Scientist: A tyrosine sits among leucines and a phenylalanine on this largely helical site. What are we looking at?

Colleague: The target is UDP-2,3-diacylglucosamine hydrolase from a gammaproteobacterium. All structures and outcomes here are computed, not measured.

Scientist: Here is the target: MPDKLIISDLHLSGSRPATIHLFLRFLREQTSDAEHLYILGDLFDAWIGDDDTTPPVPQIIEGLATLTNQGCKLSVMHGNRDFLLGEKFVAATGCSLLPDPFVVDFNGTATLLMHGDLLCSDDQEYLQARKLLRSTAFIENFLSRSIQERRELAVQYRKRSGEVISLKSADIMDVNQETVEEYMRNSGVIQLIHGHTHRPAMHQFSLDGQHARRYVLEDWHDDSGAYIRISGNSIIQEIFC

And the starting minibinder, our first reference: MSEELREKVREFLRLFREERNSGSSSREDRRRIREERQEVLEEIVEEVERAEENGVSREELNKIFALVMELFPLFIR

In silico complex, binder last:
């Protein structure tokens, strides 16, 4: 049975060339036997629009296009840093954009895929801001600006977000377990895979009398990239170096 | 609508700065400021959603964006 690979939170940017090179190696070396690659959000540290051709964007697009041209399916979910990925990105890479949440069947096991930010329901300010950032008012105006203006805004946003995060308790920055269970129950699943929190683990718990599992993907680093490999009924977290 | 939204954005920013400047204040006081700020933010979101449902002009959307842009640096995770 061909393998499925799942990654998340690579946060690729021009300031992290080692992570980009690691990812491009991953695409060449680890996907040769894979039928499907899933990216559960935050592939890019800041996606400012599909019309941005600033290096290293073309290299990354080419690597993804090569993957899909060779027959591996590519599914990409929006994260909180790259929710502006749109139709030009899809056309250039050959990917499918997934809604969040999304149910997929992995060899007879229904699995819920999410980026993970919707699960952090104790952080109400973030969830409200999420609605504003995805509003027509924001998206149309932001994309109408020059690429240089958008880049400057993204730099300011990143700087200020670090200040706000430092004011929040660690508890509200993680998932809310009741919210996790509600999403899984509403989707009819006992298996969830997500990223966003950068708190890699496999959690086991009882969900309405059934043994449920939640896998949290690790973010990528300059010298290592975590991924989940699904082979048959096996789910294994692995590290690419 | 845009004047009322502008006042709400100013209030949100004032409350944000108040919490940030309250390092010596009690934990209860900082919590109260955050709760009030969350209420103002909810009102801002509702106003924007209502405006979009009612089909406001491109010019009105641009004015709404300018106001909301003062908030967005505060929310990126």
């Amino acid at each position: 049975m061909p393998d499925k690979l799942i990654i998340s939170d690579l946060h690729l940017s021009g300031s992290r060339p080692a992570t980009i090179h690691l990812f491009l190696r991953f695409l060449r070396e680890q996907t040769s036997d894979a039928e499907h690659l899933y990216i559960l959000g935050d592939l890019f540290d800041a996606w400012i629009g599909d019309d941005d051709t600033t290096p290293p964007v073309p290299q990354i697009i080419e690597g993804l296009a090569t993957l899909t041209n060779q027959g591996c399916k590519l599914s990409v979910m929006h994260g909180n840093r790259d929710f502006l990925l749109g139709e030009k990105f899809v056309a250039a890479t050959g990917c499918s954009l997934l809604p969040d949440p999304f149910v997929v069947d992995f060899n007879g096991t229904a699995t819920l895929l999410m980026h993970g930010d919707l699960l952090c329901s104790d952080d109400q300010e973030y969830l409200q801001a999420r609605k504003l950032l995805r509003s027509t008012a924001f998206i149309e105006n932001f994309l109408s600006r020059s690429i240089q203006e958008r880049r400057e805004l993204a730099v300011q946003y990143r700087k200020r977000s670090g200040e706000v995060i430092s004011l929040k308790s660690a508890d509200i920055m993680d998932v809310n377990q009741e919210t996790v269970e509600e999403y899984m129950r509403n989707s009819g699943v006992i298996q969830l895979i997500h990223g966003h929190t950068h708190r890699p683990a496999m959690h086991q718990f009882s969900l309405d009398g059934q043994h449920a599992r939640r896998y949290v993907l690790e973010d990528w680093h300059d010298d290592s990239g975590a991924y989940i490999r699904i082979s048959g009924n096996s789910i294994i977290q692995e590290i690419f170096c | 609508m845009s004047e009322e939204l502008r006042e709400k954005v100013r209030e949100f920013l004032r409350l944000f700065r108040e919490e940030r400047n309250s390092g010596s204040s009690s934990r209860e006081d900082r919590r109260r400021i955050r709760e009030e700020r969350q209420e103002v933010l909810e009102e801002i979101v509702e106003e924007v959603e209502r405006a979009e449902e009612n089909g406001v002009s491109r010019e009105e959307l641009n004015k709404i964006f300018a106001l909301v842009m003062e908030l967005f640096p505060l929310f990126i995770r």

Colleague: That tyrosine is the target's Tyr157. Every edit is in the binder, which ends at position 77; any residue we number higher belongs to the target.

Scientist: Is Glu52Lys with Arg58Gln worth making?

Colleague: Probably not; binding is predicted to fall. Glu52 hydrogen-bonds to the target backbone at Thr136 and Ala137, and Arg58 forms a salt bridge with Glu140. The mutant cannot be placed reliably, so disruption of these is only a guess.

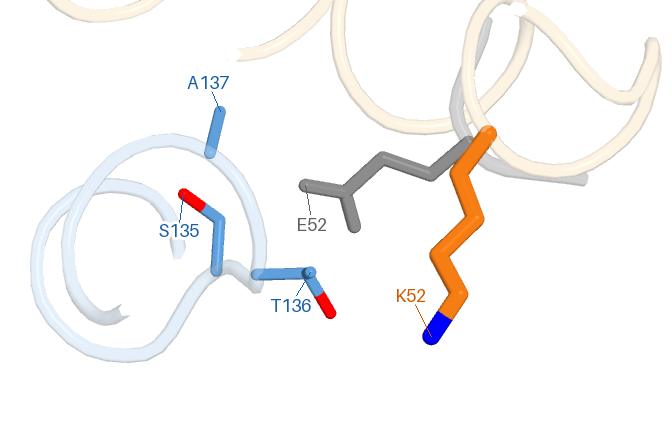
Glu52Lys overlaid on the reference pose near Thr136 and Ala137, with the old side chain gray, the new orange and the target blue. Only one of the repeated predictions is pictured each time, with dashes for its possible hydrogen bonds; some don't hold up in repeat predictions, and the text doesn't count them.

Scientist: Do Glu42Lys, Glu49Leu, Phe75Ile and Arg77Pro make a better binder?

Colleague: Yes, a far better one by prediction, and it becomes the reference. Lys42 keeps the target's Gln128, and Leu49 grazes Leu132. Position 75 trades Ala129 for Glu125 and a backbone hydrogen bond to Lys168. Pro77 keeps Tyr126 and the backbone bonds to Asn80 and Arg81, perhaps stiffening the tail. No single edit can take the credit.

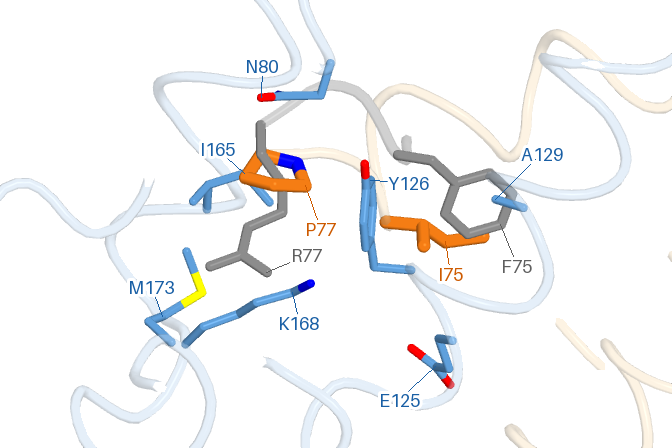
Arg77Pro and Phe75Ile with target Glu125, Tyr126 and Lys168.

Scientist: Should I worry about Gln38Ser?

Colleague: No, predicted binding stays about the same, and the reference stands. Gln38, on the second helix, rests against the target's Gln124 and Glu125. Serine hardly reaches them, suggesting that this packing adds little.

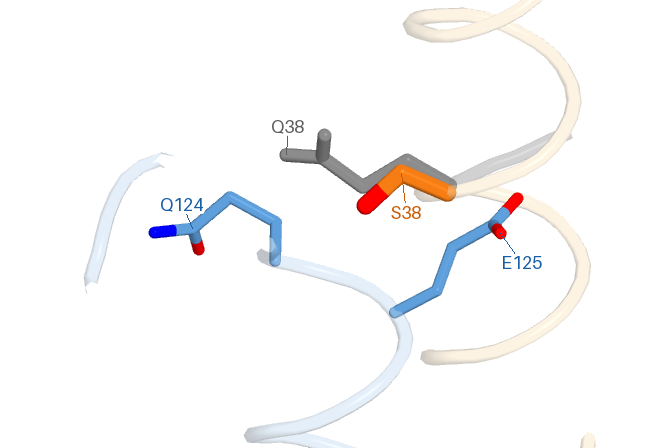
Gln38Ser with target Gln124 and Glu125.

Scientist: Would Phe16Ile with Ile75Gln pay off?

Colleague: Probably not; a large drop is predicted. Position 16 loses the target's Val164. Gln75 exchanges Glu125 and Lys168 for Tyr126, while Pro77 loses Tyr126 and Asn80. A polar residue may unsettle the tail, though either edit could be responsible.

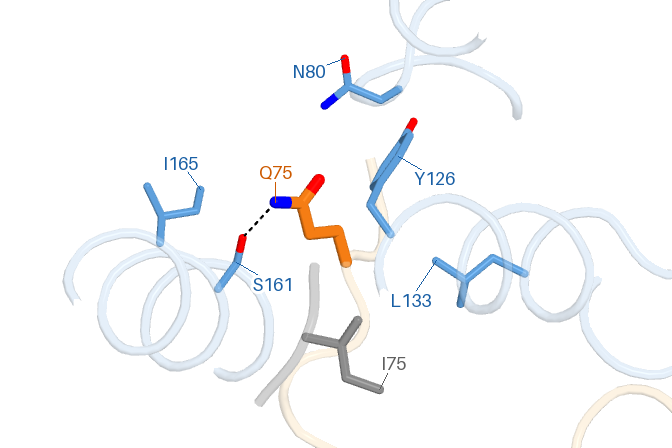
Ile75Gln near target Tyr126, with the old binder overlaid on the new pose.

Scientist: Does the mutant with Arg58His, Asn62Asp, Leu74Ile and Pro77Ala beat the reference?

Colleague: No, it is modelled as far poorer. Asp62 still bonds to the target's Asn141, but positions 58 and 74 lose their light contacts. Ala77 gives up proline's packing and backbone bonds, plausibly part of the cost.

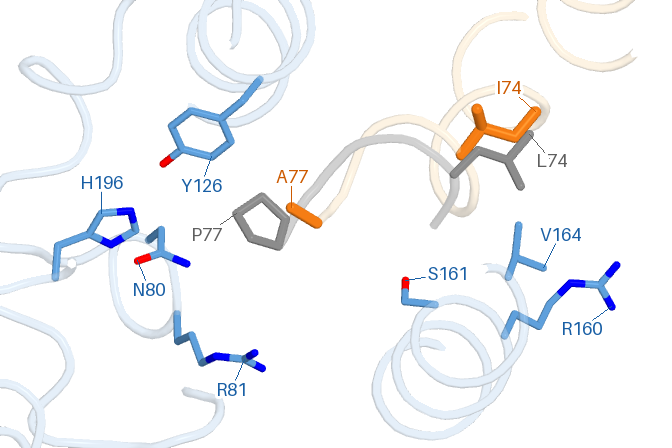
Pro77Ala and Leu74Ile with target Arg81, Tyr126 and Val164.

Scientist: Should I worry about Phe16His, Val48Ile, Leu74Gln and Ile75Val?

Colleague: Yes, binding is predicted to worsen sharply. Ile48 stays on the target's Leu132, but the other edited positions lose steady contact and the binder shifts. Their reduced hydrophobic surface may explain it.

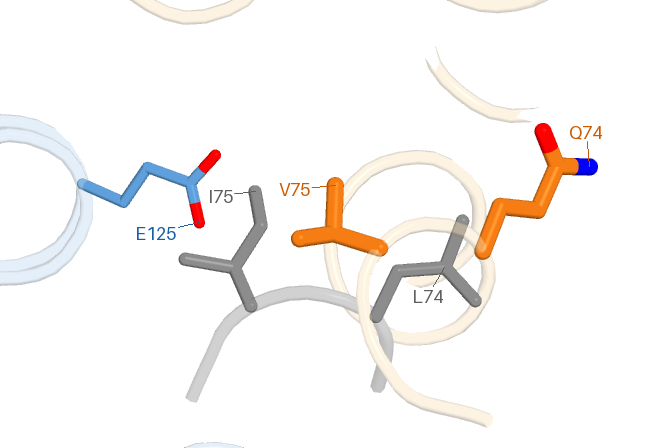
Ile75Val and Leu74Gln with target Glu125, the old binder overlaid on the new pose.

Scientist: Is Pro77Ile alone worth it?

Colleague: Probably not; expect a steep fall. Isoleucine lies against the target's Tyr126 and Ile165 but lacks the backbone bonds to Asn80 and Arg81. Hydrophobic contact apparently cannot substitute for proline's constrained shape.

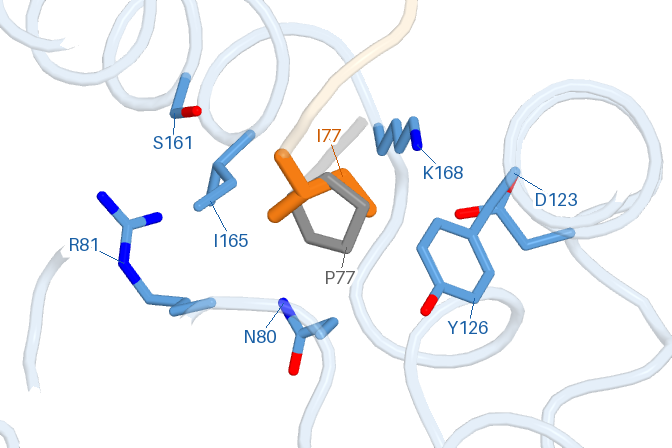
Pro77Ile with target Asn80, Arg81, Tyr126 and Ile165.

Scientist: Is Pro77Thr better than the reference?

Colleague: No, it is predicted to be poorer. Threonine keeps the bond to the target's Asn80 and meets Ile165 and Met173, but loses Arg81 and Tyr126. The binder's Ile75 also loses its Lys168 bond, so proline may help position its neighbours.

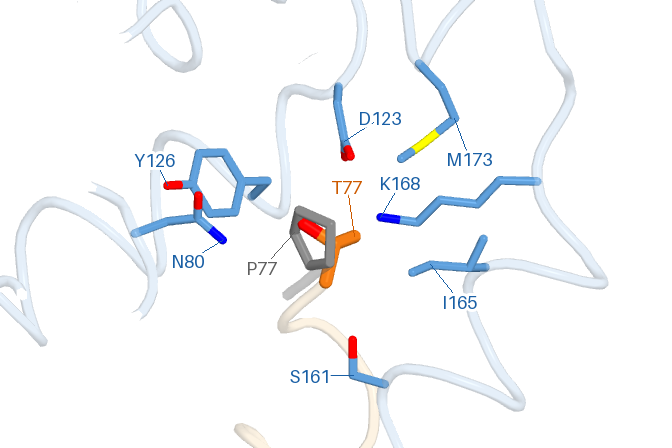
Pro77Thr with target Asn80, Ile165 and Met173.

Scientist: Are Phe12Ala, Val48Ile, Phe65Gln and Phe72Leu cause for concern?

Colleague: Yes, predicted binding is much worse. Ala12 cannot hold the target's Glu125, and positions 65 and 72, on the third helix, both leave Leu132. New hydrogen bonds to Arg145 and Tyr157 seemingly fail to repay the lost aromatic packing.

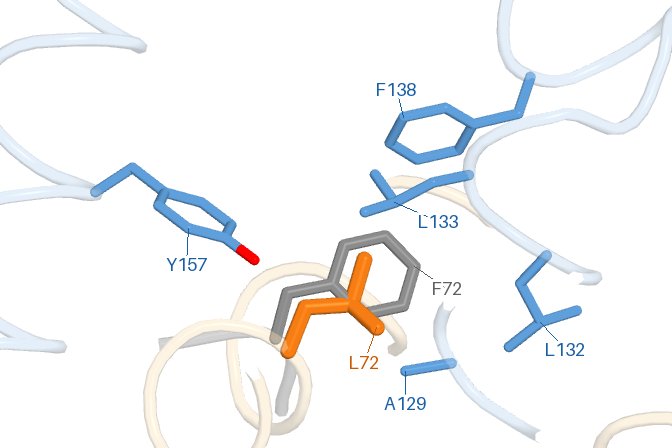
Phe72Leu with target Leu132, Leu133, Phe138 and Tyr157.

Scientist: Is Pro73Gln worth making?

Colleague: Probably, yes. A gain is predicted, and this becomes the reference. Proline touches the target's Tyr157 and Arg160; glutamine keeps Tyr157 and hydrogen-bonds to Gln156. It may also suit the third helix better. Pro77 loses its Asn80 bond, so that bond looks dispensable.

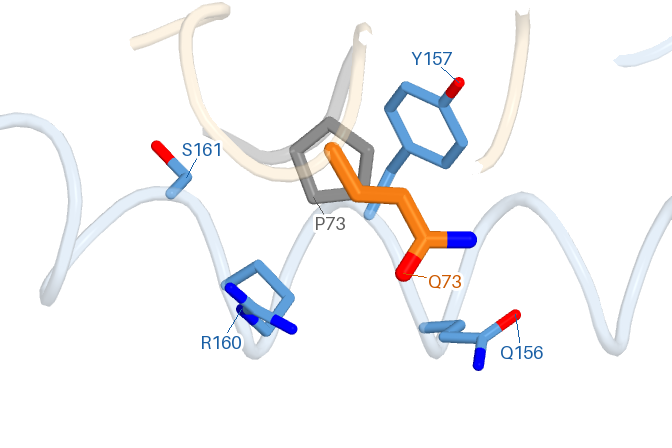
Pro73Gln with target Gln156, Tyr157 and Arg160.

Scientist: Do Arg58Phe and Ile76Phe improve on it?

Colleague: No, computed binding is far poorer. Position 58 loses a hydrogen bond to the target's Ser144. Position 76 moves from Ala129 and Leu133 to Ser161 and Val164, perhaps because the ring cannot fit where isoleucine does.

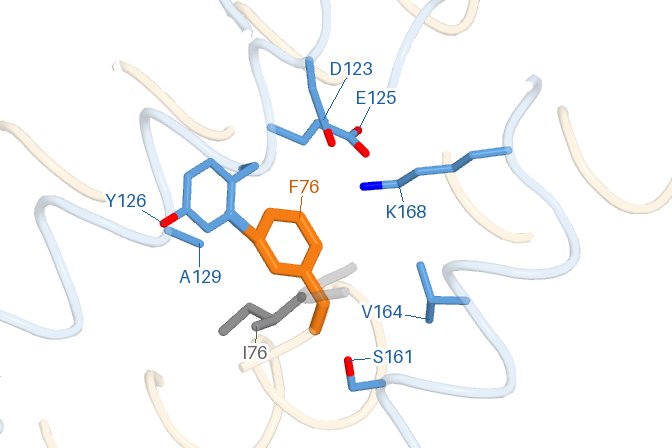
Ile76Phe with target Ala129, Ser161 and Val164.

Scientist: Should Arg20Gln with Leu49Val worry me?

Colleague: Yes, binding is expected to weaken. Position 20 swaps a salt bridge with the target's Glu163 for contact with Leu167, and the shorter Val49 loses Leu132. Either could matter.

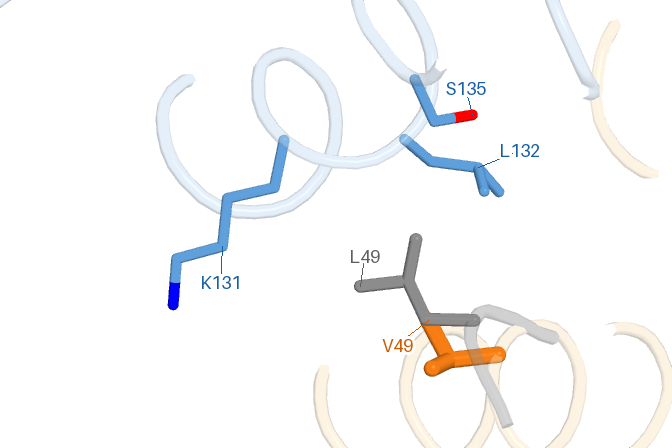
Leu49Val with target Lys131, Leu132 and Ser135.

Scientist: Would Asn62Leu be worthwhile?

Colleague: Probably not; predicted binding falls. Asparagine hydrogen-bonds to the target's Asn141, whereas leucine only brushes Asn141 and Arg145. This spot appears to prefer a polar partner.

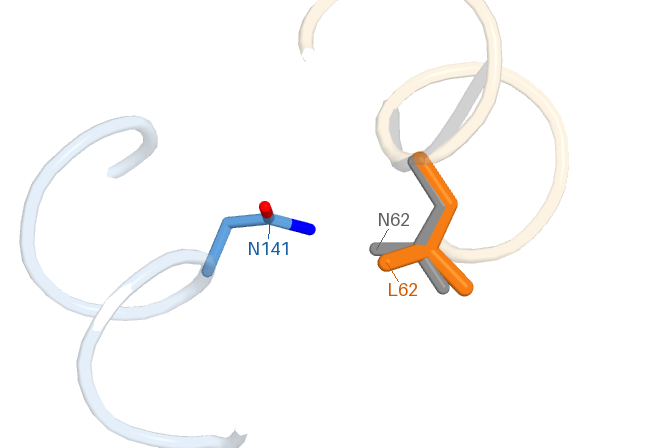
Asn62Leu with target Asn141.

Scientist: Is the mutant with Leu49Glu and Glu52Lys the better binder?

Colleague: No, it is predicted to be far poorer. Glu49 scarcely meets the target's Leu132, a hydrophobic surface that probably suits leucine better than a charge. Lys52 keeps Ala137 but loses the hydrogen bond to Ser135.

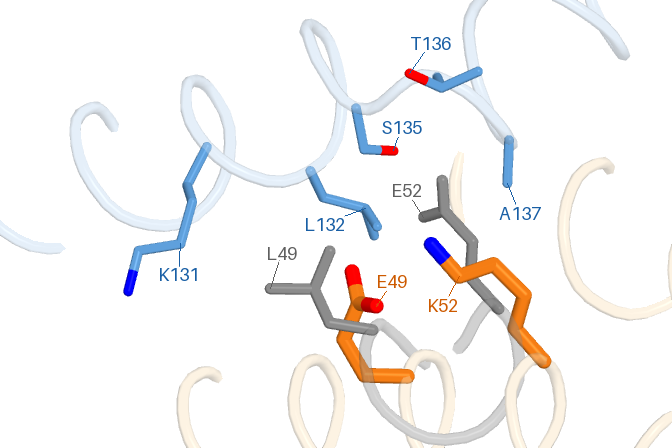
Glu52Lys and Leu49Glu with target Leu132, Ser135 and Ala137.

Scientist: Should I be uneasy about Arg20Glu with Arg37Ile?

Colleague: Yes, a large loss is predicted. These arginines pair with the target's Glu163 and Glu125, respectively. Removing both positive charges and adding a negative one plausibly spoils that match, but there is no dependable pose to inspect.

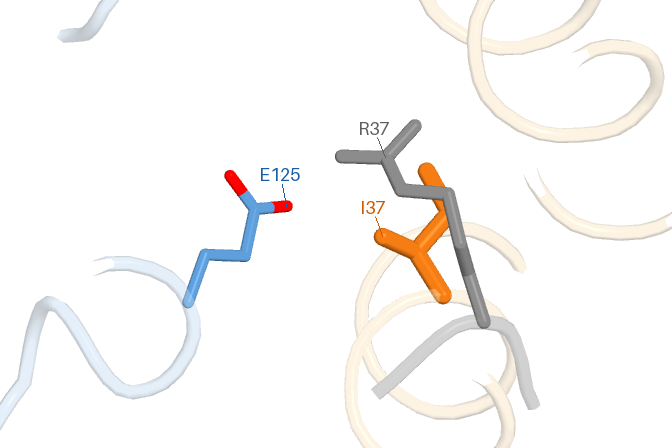
Arg37Ile with target Glu125.

Scientist: Are Arg20Leu, Leu41Ala, Met69Asn and Pro77Gly worth trying?

Colleague: Probably not; modelled binding drops steeply. In the reference, Arg20 pairs with the target's Glu163, Leu41 covers Glu125 and Gln128, Met69 nestles among Phe138, Leu153 and Tyr157, and Pro77 meets Tyr126, Val164, Ile165 and Met173. The mutant's placement is too uncertain to say which contacts fail.

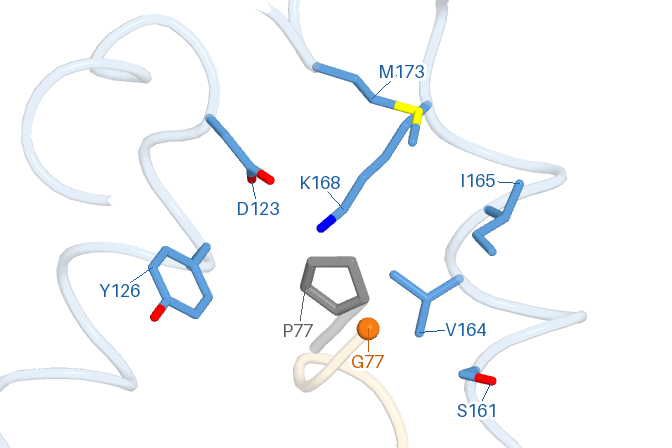
Pro77Gly with target Tyr126, Val164, Ile165 and Met173.

Scientist: Do Glu52Ala and Asn62Thr give a better binder?

Colleague: Yes, by prediction, and both are kept. Thr62 preserves the hydrogen bond to the target's Asn141, while Ala52 loses Ser135 and only skims Ala137. The contacts don't explain the gain.

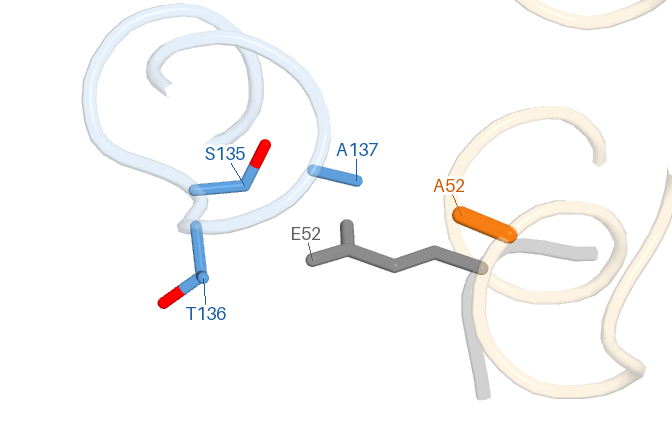
Glu52Ala with target Ser135, Thr136 and Ala137.

Scientist: Which design is best overall?

Colleague: That one, predicted to bind far better than the start. It carries Glu42Lys, Glu49Leu, Glu52Ala, Asn62Thr, Pro73Gln, Phe75Ile and Arg77Pro: MSEELREKVREFLRLFREERNSGSSSREDRRRIREERQEVLKEIVEEVLRAAENGVSREELTKIFALVMELFQLIIP

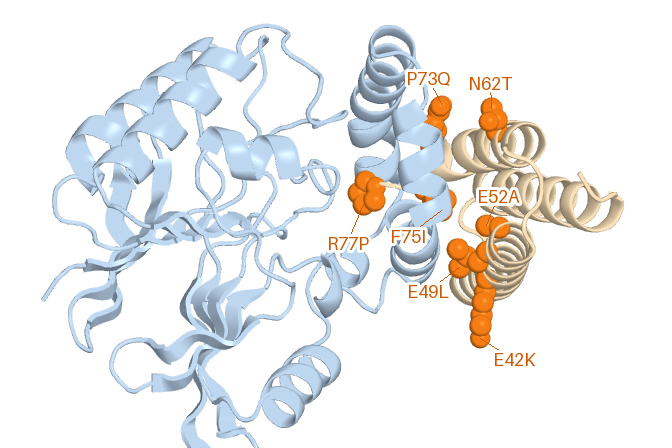
The final complex, target pale blue and binder pale orange, with side chains changed from the start as orange spheres.

Scientist: So what does this target want from a binder?

Colleague: The predictions favor a hydrophobic centre: binder Phe65, Met69 and Phe72 against the target's Leu132, Phe138 and Tyr157 patch, with Val48, Leu49 and Val68 also covering Leu132. Around it, they favor Arg37 opposite Glu125, a small hydrogen-bonding residue at 62 for Asn141, and glutamine at 73. The preferred chain ends in Ile75, Ile76 and Pro77, while position 38 tolerates a smaller residue.

Single edits argue against leucine at 62 and against replacing Pro77. Less certainly, since the edits come in groups, the predictions discourage lysine at 52, extra bulk at 76, removing Arg20 or Arg37, and making the hydrophobic contacts smaller or polar.